The binder, an antibody Fv, covered a short helix and the neighbouring loops and strands of its target, the ferredoxin-like 4Fe-4S delta subunit of a bacterial 2-oxoglutarate/2-oxoacid ferredoxin oxidoreductase. Every structure and binding effect described here came from computation, not experiment.

Target sequence: MGKPKLKQHHINRDWCKGCGICVEFCPKNVLELDSRDKVTAVRPQDCICCKLCELRCPDLAIEIEIEE

Starting binder: VH: EVQLLESGGGLVQPGGSLRLSCAASGFTNDIARISWVRQAPGKGLEWVSSIRLITGITYYADSVKGRFTISRDNSKNTLYLQMNSLRAEDTAVYYCARTLKNYGVRTNAFDVWGQGTTVTVSS VL: QAVLTQPASLSASPGASASLTCTLRSGFNVDDNWIYWYQQKPGSPPQYLLRYLEDSKKQQGSGVPSRFSGSKDASANAGILLISGLQSEDEADYYCMIRQDSVRVFGGGTKLTVL

Predicted starting complex, target first:
Amino acid sequence: MGKPKLKQHHINRDWCKGCGICVEFCPKNVLELDSRDKVTAVRPQDCICCKLCELRCPDLAIEIEIEE
Amino acid sequence: EVQLLESGGGLVQPGGSLRLSCAASGFTNDIARISWVRQAPGKGLEWVSSIRLITGITYYADSVKGRFTISRDNSKNTLYLQMNSLRAEDTAVYYCARTLKNYGVRTNAFDVWGQGTTVTVSS
Amino acid sequence: QAVLTQPASLSASPGASASLTCTLRSGFNVDDNWIYWYQQKPGSPPQYLLRYLEDSKKQQGSGVPSRFSGSKDASANAGILLISGLQSEDEADYYCMIRQDSVRVFGGGTKLTVL
Repeated sequence: MGKPKLKQHHINRDWCKGCGICVEFCPKNVLELDSRDKVTAVRPQDCICCKLCELRCPDLAIEIEIEE
Repeated sequence: EVQLLESGGGLVQPGGSLRLSCAASGFTNDIARISWVRQAPGKGLEWVSSIRLITGITYYADSVKGRFTISRDNSKNTLYLQMNSLRAEDTAVYYCARTLKNYGVRTNAFDVWGQGTTVTVSS
Repeated sequence: QAVLTQPASLSASPGASASLTCTLRSGFNVDDNWIYWYQQKPGSPPQYLLRYLEDSKKQQGSGVPSRFSGSKDASANAGILLISGLQSEDEADYYCMIRQDSVRVFGGGTKLTVL
């Protein structure tokens, strides 16, 4: 049982409304809003797979995929 | 209602230190960042530093990296800006300001500002 | 090179309109950036006015009169703050701002005089 490893973030830019909640809750500073207020994964290598971003997004715009 | 009040400004010699405080009311459950923004006499606004209230992650402008530290007290009602190795160009009015993000209010602007506290770095 | 450039001053008559520009440096595209606007009166802290991305994506600050509005001039790579029906209390300094990741960048400000 090793640490979970991130495969990728799945981001639907059309659904993202730029609230920044996922950015503020990310403990490893993996996410940022771009200049159009759309979330992007800027440091995916630092992700700890906590799922806070996917659980707290009110617009269902972000999910994580964990390697099996 | 959210209110911010800065304190701790004063006159200091170059190379000296000061600690600014930002007392916040009404913040207890907000998803917010608190920032320090300064304004030199007769000049424009310059962002200095920010802290995320949820995680404590901090950010600094290049002009202050390594010299300034933003932090939060144990009660989480007061934020500090520790300013070390002060220079004449750090002379300014220092404002604390808020960026609020919650489910009903989605703004990335500085929507609440304090009245400012004046720092003068002079021999 | 400054990221955001604003004219230092602008004058306009009461009742007229003022168009305050905020030009982005080469390498930035105004169409890709929310443009934030702040008003600052002498001796007071700045006050948030509004932000503008496009006509369908904009937000007015709380209590800010509708005679303040945002727009853009893409050919000039500039954000624009429009103030219609100028009043004497609109005499102030106006700052634009953009976000670059977690960094905030202000323009140098425009002093608006209403005469």

Numbering is sequential along each chain. Binder residues are labelled heavy or light, and unlabelled residues belong to the target. Each round mutated the incumbent, meaning the best design so far.

## Round 1: heavy R106N

Heavy R106, in CDR-H3, lay against C19 and formed a salt bridge with D59. When it came to heavy R106N, predicted binding got better, and the mutation was kept. The asparagine still touched C19 and hydrogen-bonded to the backbone of G18 and C19. A short amide probably suited this loop better than a long, flexible cation.

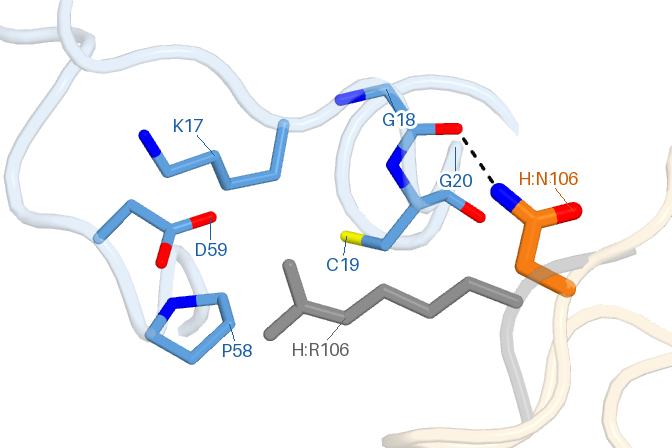
Heavy R106N, with the old side chain gray, the new one orange, and target residues including G18, C19 and D59 blue. Dashes in these pictures mark polar contacts in a single prediction; only those that persist from model to model count as bonds in the text.

## Round 2: light N33T

Light N33, in CDR-L1, only grazed S35 and R36. The light N33T variant looked like neither a better nor a worse binder in the model, so the incumbent stayed. Threonine just brushed S35, suggesting that neither side chain contributed much.

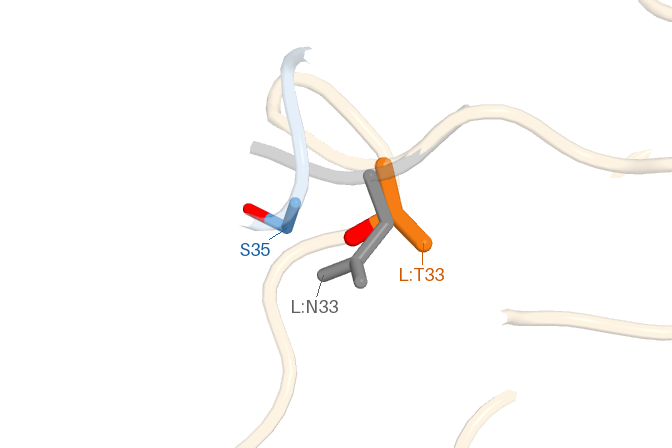
Light N33T beside target S35.

## Round 3: heavy R33Y

Heavy R33, in CDR-H1, rested on E24 of the target helix and paired with its charge. Applied to this binder, heavy R33Y was predicted to be detrimental and was dropped. The variant could not be placed reliably, so its contacts are unknown, although losing the salt bridge is a plausible cost.

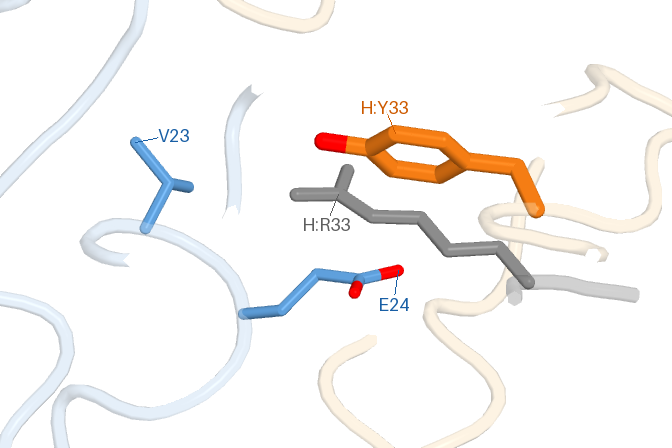
Heavy R33Y with target V23 and E24.

## Round 4: heavy N102G

Heavy N102, in CDR-H3, had no consistent contact with the target. With heavy N102G introduced, computed affinity rose, giving a new incumbent. The glycine formed a backbone-to-backbone hydrogen bond with C19, while heavy Y103 lost its packing on I21. Glycine's conformational freedom may have let the two main chains meet.

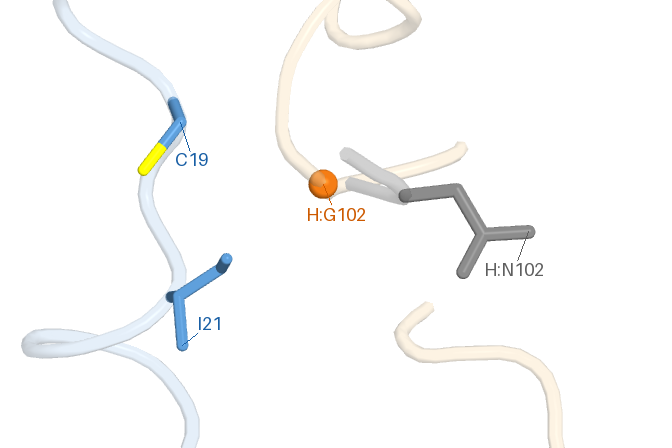
Heavy N102G near target C19 and I21.

## Round 5: light D32E

Light D32, in CDR-L1, hydrogen-bonded to S35 through its backbone. Scoring of light D32E placed it level with the incumbent, and it was not kept. Glutamate preserved that bond and added a salt bridge to R36, and heavy I57 picked up P27. The cost of desolvating and ordering the charges may have cancelled any gain.

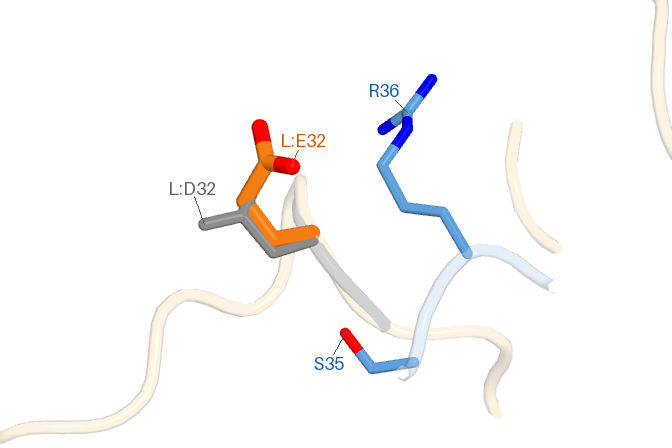
Light D32E with target S35 and R36.

## Round 6: heavy K101I

Heavy K101, in CDR-H3, packed against E24. With heavy K101I, modelled binding got better, and the mutation was carried forward. Isoleucine covered both G20 and E24, although light R99 lost its packing on L33 and light S102 its hydrogen bond to E32. The lysine had apparently served as packing material, a job a compact hydrophobe could do better.

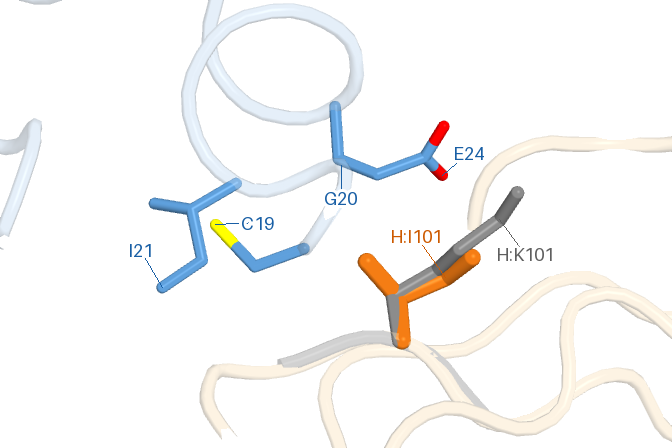
Heavy K101I among target C19, G20, I21 and E24.

## Round 7: light E54M

Light E54, in CDR-L2, formed a salt bridge with R36. The light E54M variant looked about equal to the incumbent in predicted binding and was set aside. Methionine hardly reached R36, but light D32 took over the salt bridge and light K57 no longer sat near that arginine's like charge. These shifts may have offset the loss.

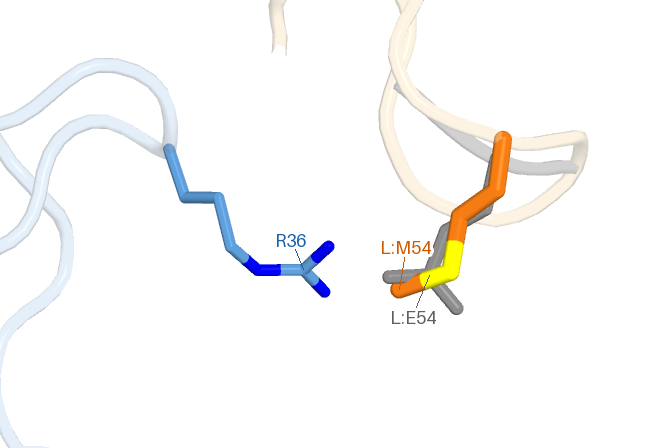
Light E54M beside target R36.

## Round 8: light W34D/Q100S/S102E

Light W34, in CDR-L1, lay across R36 and D37 and hydrogen-bonded to the backbone of S35 and R36. In CDR-L3, light Q100 skimmed S35 and light S102 skimmed E32. Light W34D/Q100S/S102E was predicted to be severely detrimental to binding and was rejected.

Light D34 sat near D37, light E102 pressed against E32, and light S100 had no lasting contact. Lost aromatic packing and repulsion between acids probably hurt, but this round could not apportion the blame.

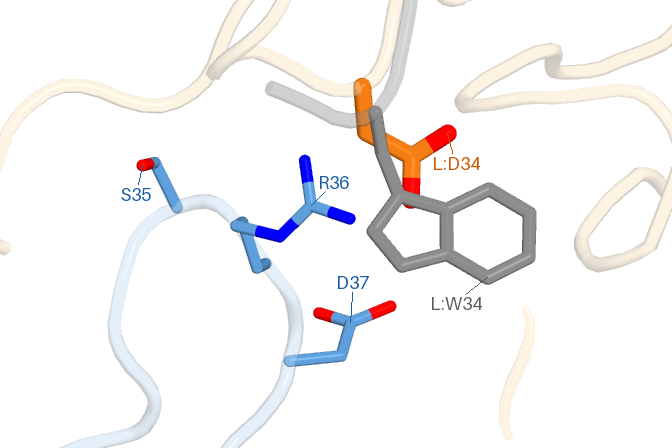
Light W34D with target S35, R36 and D37.

## Round 9: heavy Y59R

Heavy Y59, in CDR-H2, hydrogen-bonded to N29. With heavy Y59R introduced, expected affinity held steady, and the incumbent remained. The new arginine and heavy R52 both formed salt bridges with E32, and light S102 regained its hydrogen bond there. Giving up N29 and approaching the positive R43 likely balanced those gains.

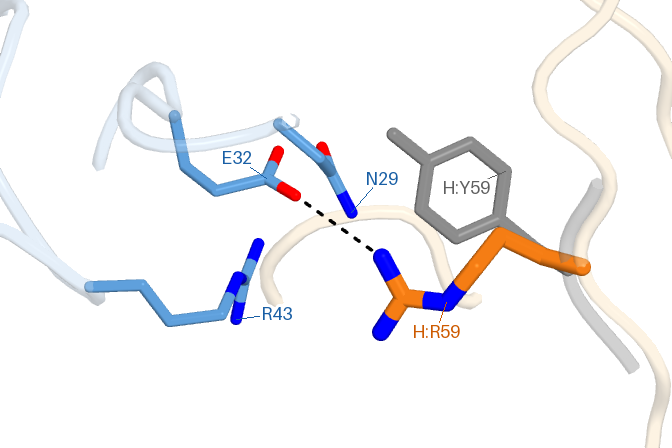
Heavy Y59R among target N29, E32 and R43.

## Round 10: heavy R52G/T55V and light L53F

In CDR-H2, heavy R52 packed against V23 and E24 and hydrogen-bonded to N29 and the V23 backbone, while heavy T55 touched F25. Light L53, in CDR-L2, leaned on R36. Scoring placed heavy R52G/T55V with light L53F above the incumbent, and all three were kept.

Heavy G52 scarcely met E24, but heavy I54 now packed there, heavy V55 spanned F25 and P27, and light F53 stayed on R36. That arginine switched its salt bridge from light E54 to light D32, and the backbone of light S102 bonded to E32. Better nonpolar packing may explain the gain, though no mutation was tested alone.

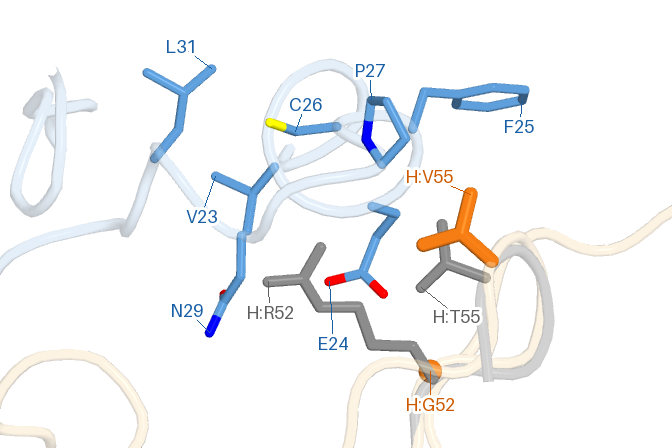
Heavy R52G/T55V with target residues including V23, E24, F25, P27 and N29.

## Round 11: heavy N108V

Heavy N108, in CDR-H3, hydrogen-bonded to D37 and the G18 backbone. For heavy N108V, predicted binding got much worse, so asparagine stayed. Valine made only glancing contact with D37. Heavy T107 replaced heavy N106 on G18 and C19, and light W34 lost its backbone bond to S35. A branched hydrophobe was probably a poor fit for this polar spot.

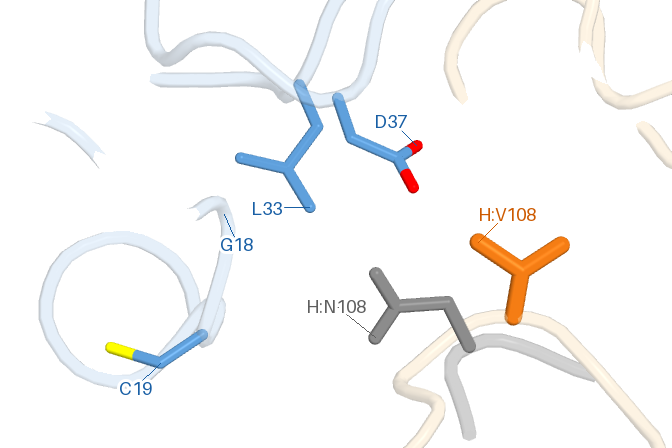
Heavy N108V among target G18, C19, L33 and D37.

## Round 12: light F53E

Light F53 rested against R36. The light F53E variant looked like a far worse binder in the model and was discarded. Glutamate did form a salt bridge with R36, but the packing that both leucine and phenylalanine had supplied was gone. This position seemed to need nonpolar cover for the arginine more than an opposite charge.

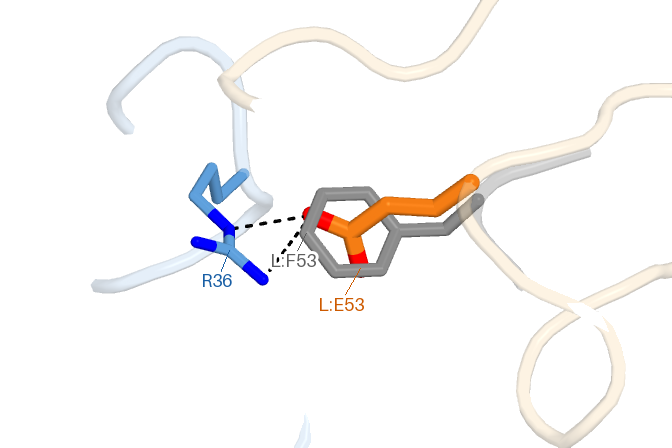
Light F53E beside target R36.

## Round 13: heavy I54R/V55W and light Y36H

Heavy I54 packed against E24 and F25, heavy V55 against F25 and P27, and light Y36, in CDR-L1, just reached D37. Applied together, heavy I54R/V55W and light Y36H were predicted to be highly detrimental to binding, and none was kept.

Heavy R54 retained only F25. Heavy W55 kept valine's partners and hydrogen-bonded to the F25 backbone, while light H36 had no stable contact. These modest changes do not explain so large a drop or single out a culprit.

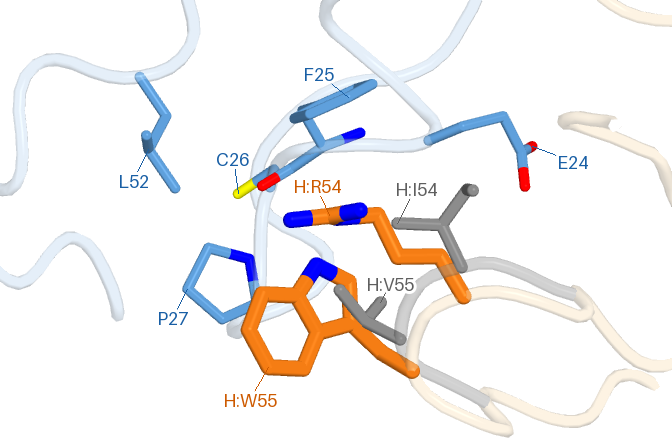
Heavy I54R/V55W with target residues including E24, F25 and P27.

## Round 14: light W34R

Light W34 covered R36 and D37 and shared a main-chain hydrogen bond with S35. With light W34R introduced, computed affinity fell sharply, leaving the incumbent in place. Arginine traded those contacts for a salt bridge with D37. Since the variant carrying aspartate here also fared badly, the broad indole ring probably offered something neither charge could replace.

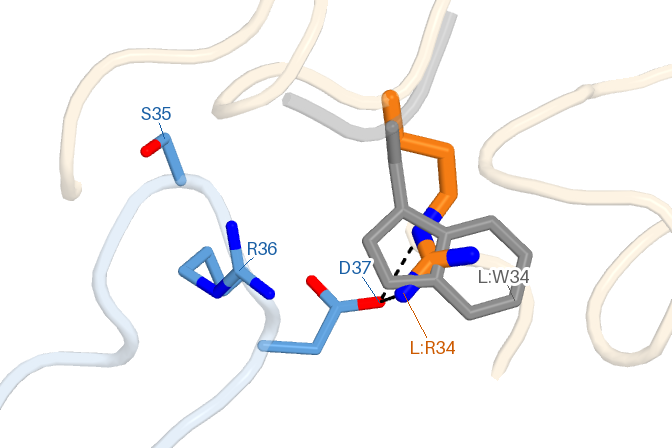
Light W34R with target S35, R36 and D37.

## Round 15: heavy N108S

Heavy N108 still linked the G18 backbone and D37. Scoring of heavy N108S placed it level with the incumbent, which was retained. Serine only brushed D37 and light W34 lost its S35 bond, while heavy N106 gained a bond to the C19 backbone and light R99 packed against L33. Serine gave up the same direct hydrogen bonds as valine, so valine's penalty more likely reflected its shape or hydrophobicity.

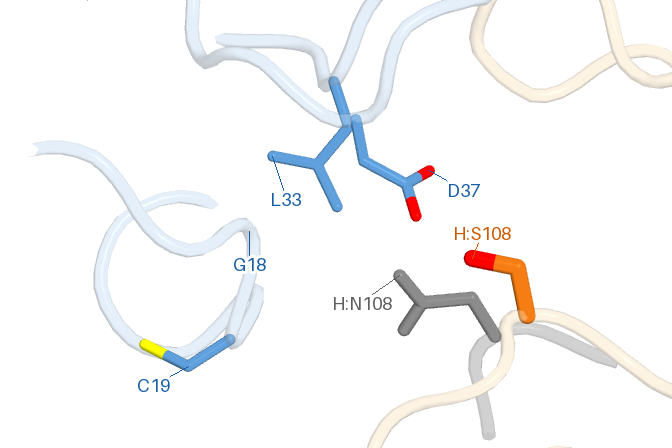
Heavy N108S among target G18, C19, L33 and D37.

## The overall ranking and its lessons

The best design was the round 10 variant, carrying heavy R52G/T55V/K101I/N102G/R106N and light L53F. It was predicted to bind far better than the start, with moderate confidence in the modelled interface.

Final binder: VH: EVQLLESGGGLVQPGGSLRLSCAASGFTNDIARISWVRQAPGKGLEWVSSIGLIVGITYYADSVKGRFTISRDNSKNTLYLQMNSLRAEDTAVYYCARTLIGYGVNTNAFDVWGQGTTVTVSS VL: QAVLTQPASLSASPGASASLTCTLRSGFNVDDNWIYWYQQKPGSPPQYLLRYFEDSKKQQGSGVPSRFSGSKDASANAGILLISGLQSEDEADYYCMIRQDSVRVFGGGTKLTVL

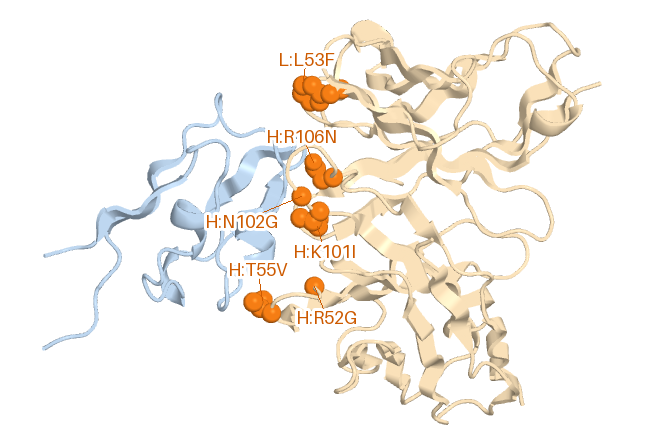
The final complex, with the target pale blue, the binder pale orange, and side chains that differ from the start as orange spheres.

Along the G18 to G20 loop, the predictions favored close approach to the target's backbone, with glycine at heavy 102, a short amide at heavy 106 and a compact hydrophobe at heavy 101. Around the helix, they favored arginine at heavy 33 opposite E24. Modest hydrophobes at heavy 54 and 55 over F25, with glycine at heavy 52, also did well, though that evidence came from combined mutations.

Around S35 to D37, the predictions favored tryptophan at light 34, a nonpolar side chain at light 53, and asparagine or serine at heavy 108, with light R51 and light R99 pairing with D37. They argued against valine at heavy 108, tyrosine at heavy 33 and, most consistently, exchanging aromatic packing on R36 and D37 for a charged side chain, even one that made a salt bridge.